Stepwise replacements in a nanobody against a metal-dependent transcriptional regulator

The target was a metal-dependent transcriptional regulator: MDTLLTKRERDCLIAIGDNSAEFPIRLVDLSRIMHIKPPSAIEILKKLEKYNFVARKDGMVVLTADGMEEYHKLLTSHRLFETLFVRMGIDEEKACEEVSSFDFMMEEKTVMDIMAGMGMPKVCPHGKPISDENMH

The starting binder was a nanobody, numbered sequentially along its chain: QVQLQESGGGLVQAGGSLRLSCVASGRTSSMKSFVWFRQAPGKERKFVAAIKDENTNYAESVKGRFTISRDNAKNTVHLQMNSLKPEDTAVYYCHSRSGWGSPSYWGKGTQVTVSS

Structures and outcomes alike came from computation, not from experimental measurement.

Step 1. The first variant carried p.Lys32Asn in CDR1, and the predicted verdict was detrimental. The binder's Lys32 had rested against target Glu93 and formed a salt bridge with it, whereas the shorter, neutral asparagine found no lasting partner. Binder Val35 and Tyr105 also lost their packing. Giving up a charge pair with nothing in return probably explained the decline. The starting design remained the template, meaning the best design so far, on which the next replacement was made.

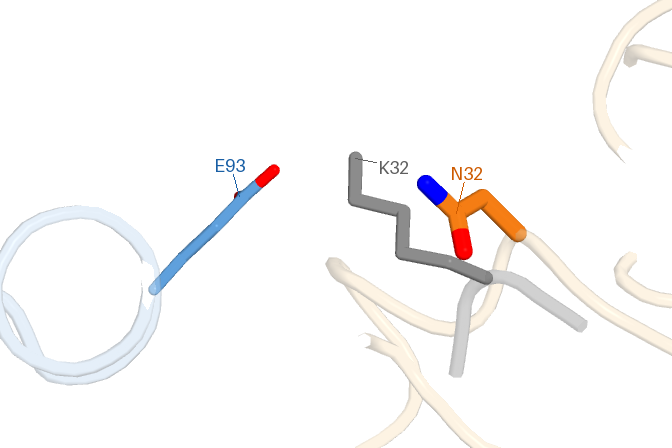
The p.Lys32Asn replacement beside target Glu93, with the old side chain in gray, the new one in orange and the target in blue. Throughout, dashed lines are the polar contacts of just the one model drawn; the description keeps to bonds found in a majority of the models.

Step 2. Judged against the template, p.Arg97Leu in CDR3 conferred greatly diminished predicted binding. The arginine had lain against target Asp18 in a salt bridge, and with leucine the binder could not be placed reliably. Asp18 may have needed a polar partner, which this replacement alone removed. The template was unchanged.

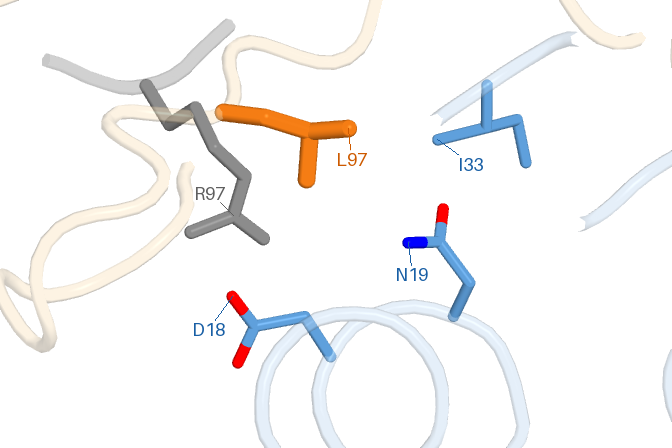
The p.Arg97Leu replacement with target Asp18, Asn19 and Ile33.

Step 3. Here is what p.Gly101Lys in CDR3 did to this binder: it sharply lowered predicted affinity. The glycine had grazed target Arg10, Ile14, Leu75, His78 and Arg79, while the lysine variant yielded no trustworthy complex and was dropped. A long, charged side chain probably did not fit where the loop ran so close to the target's helices.

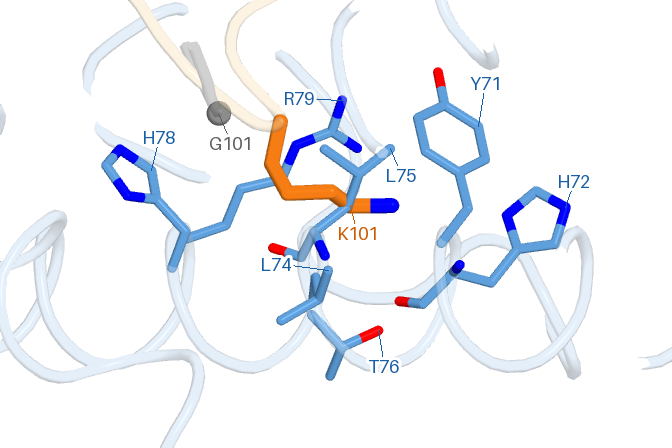
The p.Gly101Lys variant laid onto the earlier pose, near target residues including Leu75, His78 and Arg79.

Step 4. The CDR3 replacement p.Pro103Ser made no appreciable difference to expected binding. Proline had leaned on target His126 and Lys128; serine kept only His126 but added a hydrogen bond to it. Elsewhere, binder Arg27 gained packing against target Glu92, and binder Arg97 lost its packing against target Asp18. Gains and losses apparently cancelled, and the template kept its proline.

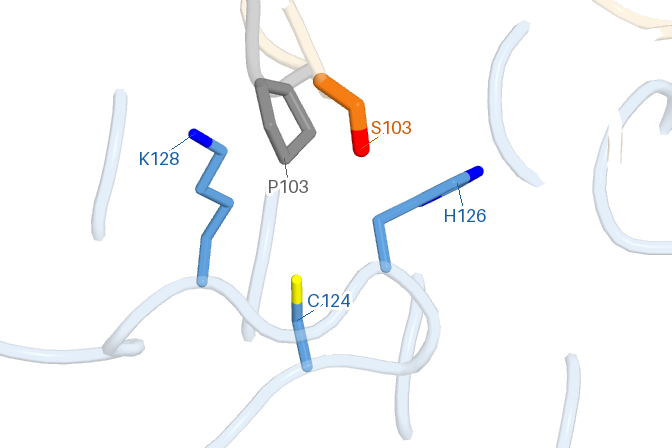
The p.Pro103Ser replacement with target Cys124, His126 and Lys128.

Step 5. When p.Ala50Thr was introduced into the template's CDR2, predicted binding improved. Alanine had only skimmed target Arg32 and His35. Threonine settled against His35 and hydrogen-bonded to it, suggesting that a small side chain with a hydroxyl suited the imidazole ring. That seemed to outweigh the loss of packing between binder Tyr105 and target Lys128, and this variant became the template.

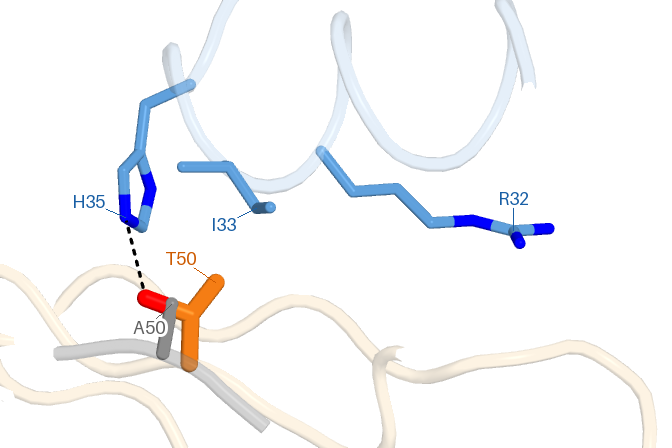
The p.Ala50Thr replacement with target Arg32, Ile33 and His35.

Step 6. The binder with p.Ser104Asn in CDR3 was expected to bind about as avidly as the template. Serine had made no consistent contact, and the longer asparagine just reached target Asp18 and Lys128. In this pose its amide apparently added too little to matter, so the template retained Ser104.

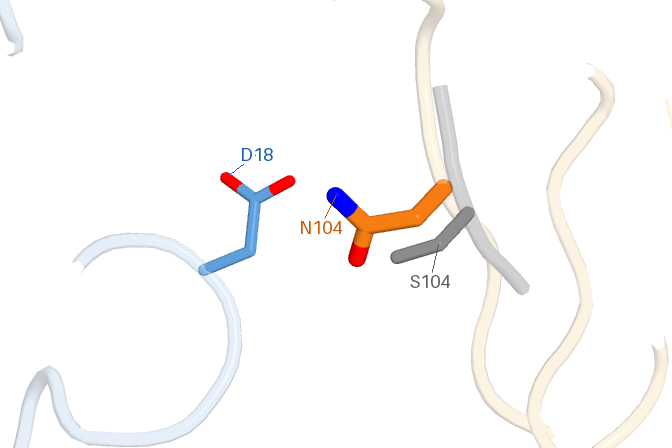
The p.Ser104Asn replacement with target Asp18.

Step 7. Next came p.Lys32His/p.Arg97Leu/p.Ser104Asn, spanning CDR1 and CDR3, and the predicted verdict was beneficial. The salt bridges to target Glu93 and Asp18 disappeared, leaving His32 only brushing target Glu93 and Leu97 only brushing target Asn19. Binder position 104, previously idle, now packed against Asp18 and hydrogen-bonded to it. The binder also shifted: its His95 bonded to the backbone of target Asp18, the backbone of its Trp100 bonded to target His78, and its Phe37 moved from target Ile33 to Asn19, while its Thr50 lost its hold on target His35. Asn104 may have taken over as the partner of Asp18, making leucine tolerable as it had not been in step 2, but no single replacement could be credited. All three entered the template.

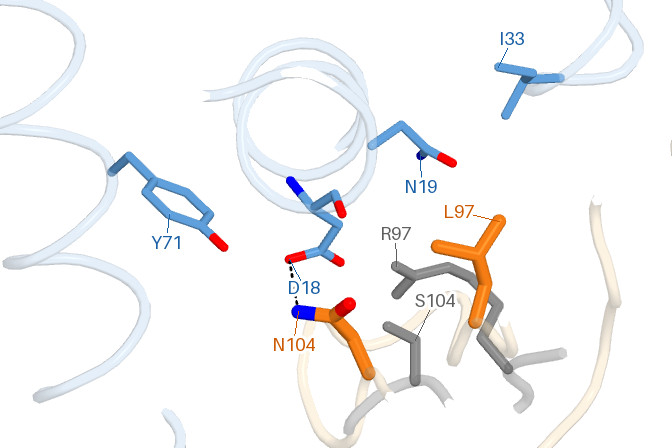
The p.Arg97Leu/p.Ser104Asn replacements with target Asp18, Asn19, Ile33 and Tyr71.

Step 8. Relative to that template, p.His32Asn/p.Thr50Ala/p.Asn104Asp, one replacement in each CDR, conferred much weaker predicted binding. Binder His32 and Thr50 had made only faint contacts, whereas Asn104 had hydrogen-bonded to target Asp18. The variant had no dependable pose and was set aside. Repulsion between the new aspartate and Asp18 was a plausible cause, although the three effects could not be separated.

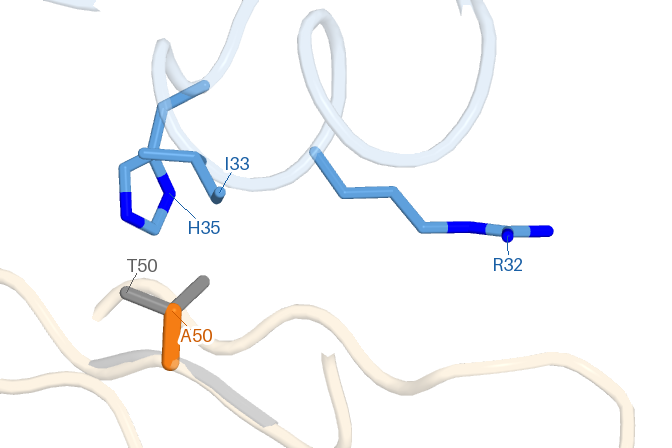
The p.Thr50Ala replacement, with the variant laid onto the earlier pose beside target Arg32, Ile33 and His35.

Step 9. What p.Lys52Val in CDR2 did was to lower computed affinity steeply. Lysine had lain against target His35, and with valine no convincing arrangement of the complex emerged. The short, branched side chain presumably lacked the reach to cover the histidine ring as lysine's flexible chain had done. Lys52 stayed in the template.

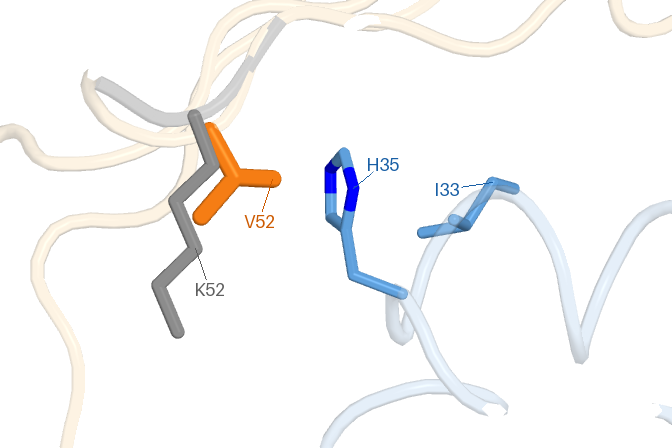
The p.Lys52Val variant laid onto the earlier pose, with target Ile33 and His35.

Step 10. In CDR1, p.Ser29Asp was predicted to impair binding severely. Serine had sat at the fringe of target Glu92 and Glu93, and aspartate pressed a negative charge against Glu92. The binder's CDR3 suffered too: Trp100 lost its packing against target Glu97, Pro103 its packing against target His126, and Asn104 its hydrogen bond to target Asp18. Repulsion from the acidic patch probably unsettled the wider interface, and the replacement was discarded.

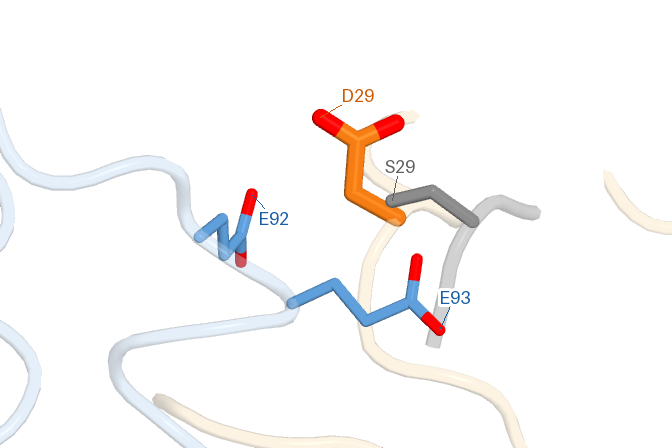
The p.Ser29Asp replacement with target Glu92 and Glu93.

Step 11. When p.Thr50Ile was introduced into CDR2, modelled binding declined steeply. Threonine had been in only light contact with target Arg32, Ile33 and His35, yet the isoleucine variant could not be positioned with any certainty. The hydrogen bond to His35 had already gone in step 7, so extra nonpolar bulk seemed a likelier cause than a broken bond. The template kept Thr50.

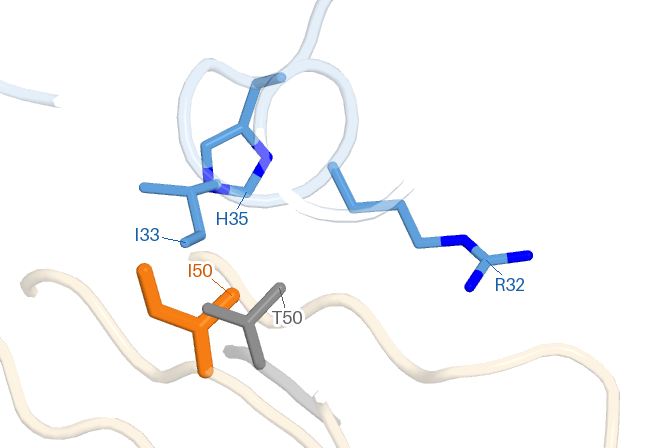
The p.Thr50Ile replacement with target Arg32, Ile33 and His35.

Step 12. The binder with p.Ser102Asp in CDR3 was expected to bind far less avidly than the template. Serine had skirted target His78, Arg79, Glu82, Cys96 and His126; aspartate merely grazed Arg79, without forming a salt bridge. Binder Trp106 gained packing against target Phe23, but binder Phe37 and Trp100 lost target Asn19 and Glu97, respectively. A larger, charged group may have been hard to accommodate near Glu82, and it was not retained.

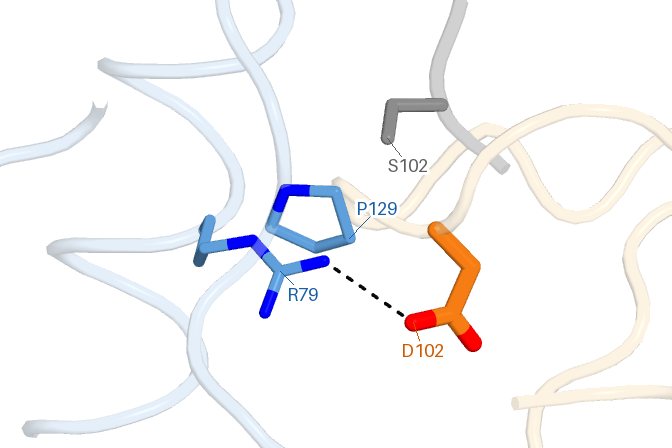
The p.Ser102Asp replacement, with the old binder laid onto the new pose beside target Arg79 and Pro129.

Step 13. For p.Gly101Ser in CDR3, the computed verdict was strongly detrimental. Where glycine had lightly touched target Arg10, Ile14 and Leu75, serine hydrogen-bonded to target Glu82, and the binder moved. Its Arg27, Ser30 and Thr50 gained packing, but its Trp100 lost backbone hydrogen bonds to target Arg10 and His78, along with packing against Glu97. The new contacts apparently could not compensate for disturbing the loop's backbone, and the template stood.

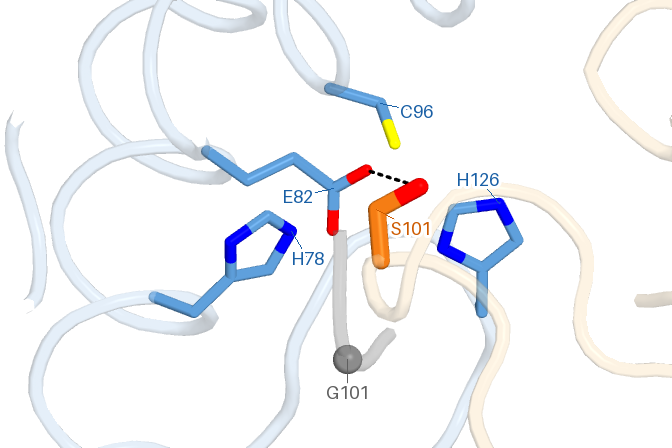
The p.Gly101Ser replacement, with the old binder laid onto the new pose among target His78, Glu82, Cys96 and His126.

Step 14. Judged against the template, p.Ser102Gly in CDR3 conferred improved predicted binding. Of serine's glancing contacts, glycine kept only those with target His78 and Cys96. Binder Phe37 regained target Ile33, while binder Trp100 lost target Glu97. These contacts did not clearly explain the gain; perhaps removing the side chain let the loop turn with less strain. Gly102 was carried into the template.

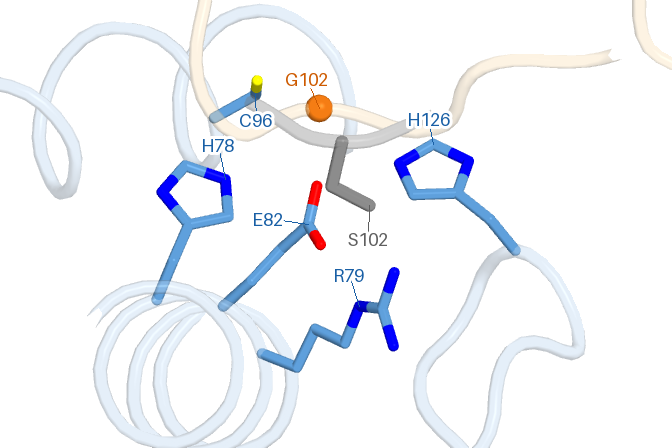
The p.Ser102Gly replacement with target His78, Arg79, Glu82, Cys96 and His126.

Step 15. Here is what p.Ser30Tyr/p.Tyr58Gln/p.Gly101Gln, across the three CDRs, did: it greatly lowered predicted affinity. Binder position 30 traded a faint contact with target His126 for one with Glu93, and position 58 kept its backbone hydrogen bond to target Arg32. At position 101, the backbone bond switched from target His78 to Arg79, and glutamine lay against target His126 and Lys128. Despite further new contacts, binder Trp100 lost its bond to target Arg10, and binder Phe37 and Pro103 lost target Ile33 and His126, respectively. Earlier steps made Gln101 the main suspect, though it was not tested alone. None of the three was kept.

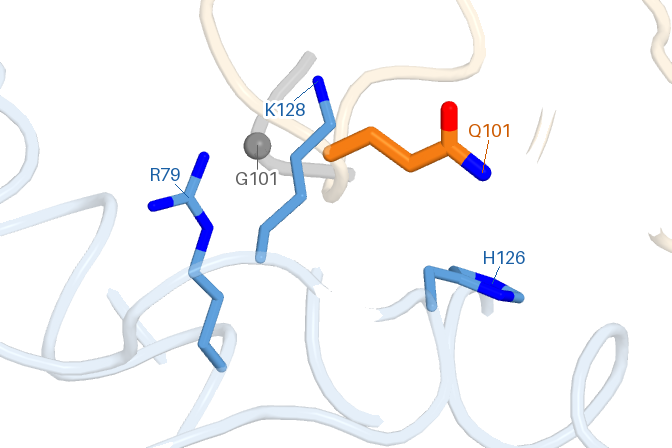
The p.Gly101Gln replacement, with the old binder laid onto the new pose beside target Arg79, His126 and Lys128.

Step 16. On the template carrying Gly102, p.Gly101Lys was predicted to impair binding heavily. Glycine's backbone hydrogen bond to target His78 gave way to marginal contacts with target Asp18, Arg79 and Lys128. The pose changed, binder Trp100 lost its backbone bond to target Arg10, and binder Pro103 came away from target His126 and Lys128. A neighbouring glycine apparently made no room for lysine, and the template was left as it was.

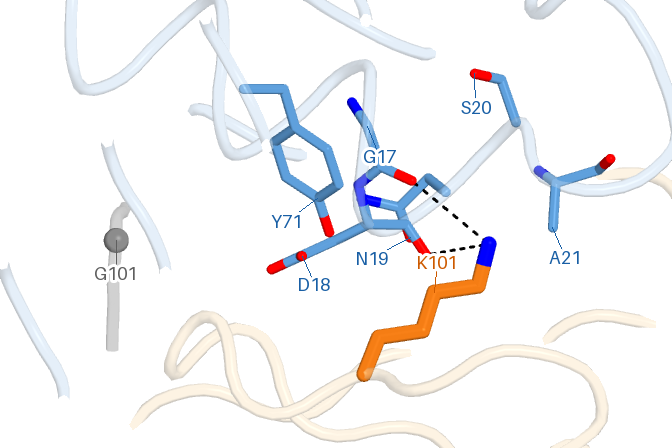
The p.Gly101Lys replacement, with the old binder laid onto the new pose near target residues including Asp18, Asn19 and Tyr71.

Step 17. When p.Gly101Ala was introduced at the same CDR3 position, predicted binding declined, though less steeply than with serine or lysine. Alanine nestled against target Ile14 and His78, but the backbone hydrogen bond to His78 was gone, as was the packing of binder Phe37 against target Ile33. Even a methyl group seemed to disturb the backbone's close approach, so glycine stayed.

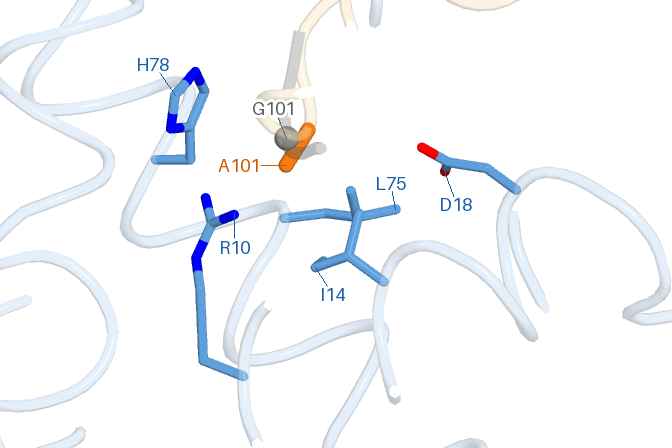
The p.Gly101Ala replacement with target Arg10, Ile14, Asp18, Leu75 and His78.

The best design overall was the template from step 14, carrying p.Lys32His/p.Ala50Thr/p.Arg97Leu/p.Ser102Gly/p.Ser104Asn. It was predicted to bind far better than the starting nanobody, and its interface was modelled with confidence.

Its sequence was: QVQLQESGGGLVQAGGSLRLSCVASGRTSSMHSFVWFRQAPGKERKFVATIKDENTNYAESVKGRFTISRDNAKNTVHLQMNSLKPEDTAVYYCHSLSGWGGPNYWGKGTQVTVSS

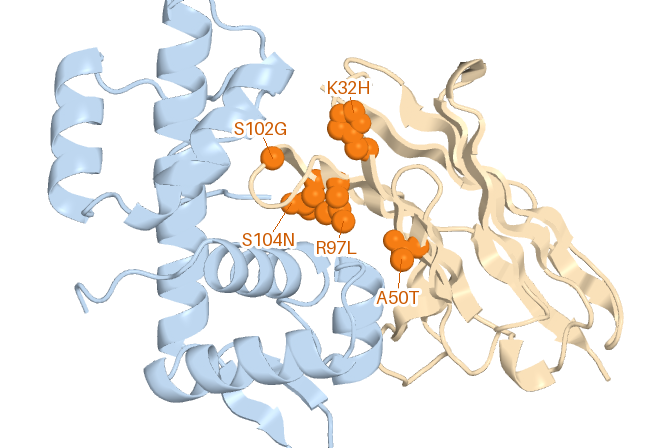
The whole final complex, with the target in pale blue, the binder in pale orange and the side chains that differ from the start as orange spheres.

Against this target, the predictions favored a large aromatic residue in CDR3 followed by two glycines. Binder Trp100, never itself replaced, lay against target Asp11, Ile14, Ala15, Ile33 and Met34, with its backbone bonded to Arg10, while the backbone of binder Gly101 bonded to target His78. Around target Asp18, the favored binder combined an amide at Asn104 for hydrogen bonding, Leu97 for packing and His95 for a bond to the target's backbone. Binder Pro103 and Tyr105 covered target Lys128, although serine did about as well at 103.

The other contacts mixed aromatic packing with polar pairing. In the binder's framework, Phe37 and Phe47 met target Ile33, and Glu44 and Arg45 met target Phe23. Binder Asn57, the Tyr58 backbone and Glu60 held target Arg32, and binder Arg27 paired with target Glu92. These roles rested on the modelled structure rather than on isolated replacements. Near target His35, the predictions preferred the long lysine to valine at binder position 52, and the small, polar threonine to alanine or isoleucine at 50.

Finally, the predictions favored avoiding side chains at binder position 101, keeping acidic residues away from 29, 102 and possibly 104, and never leaving target Asp18 without a polar partner. They preferred an undisturbed CDR3 backbone to extra side-chain contacts gained at its expense.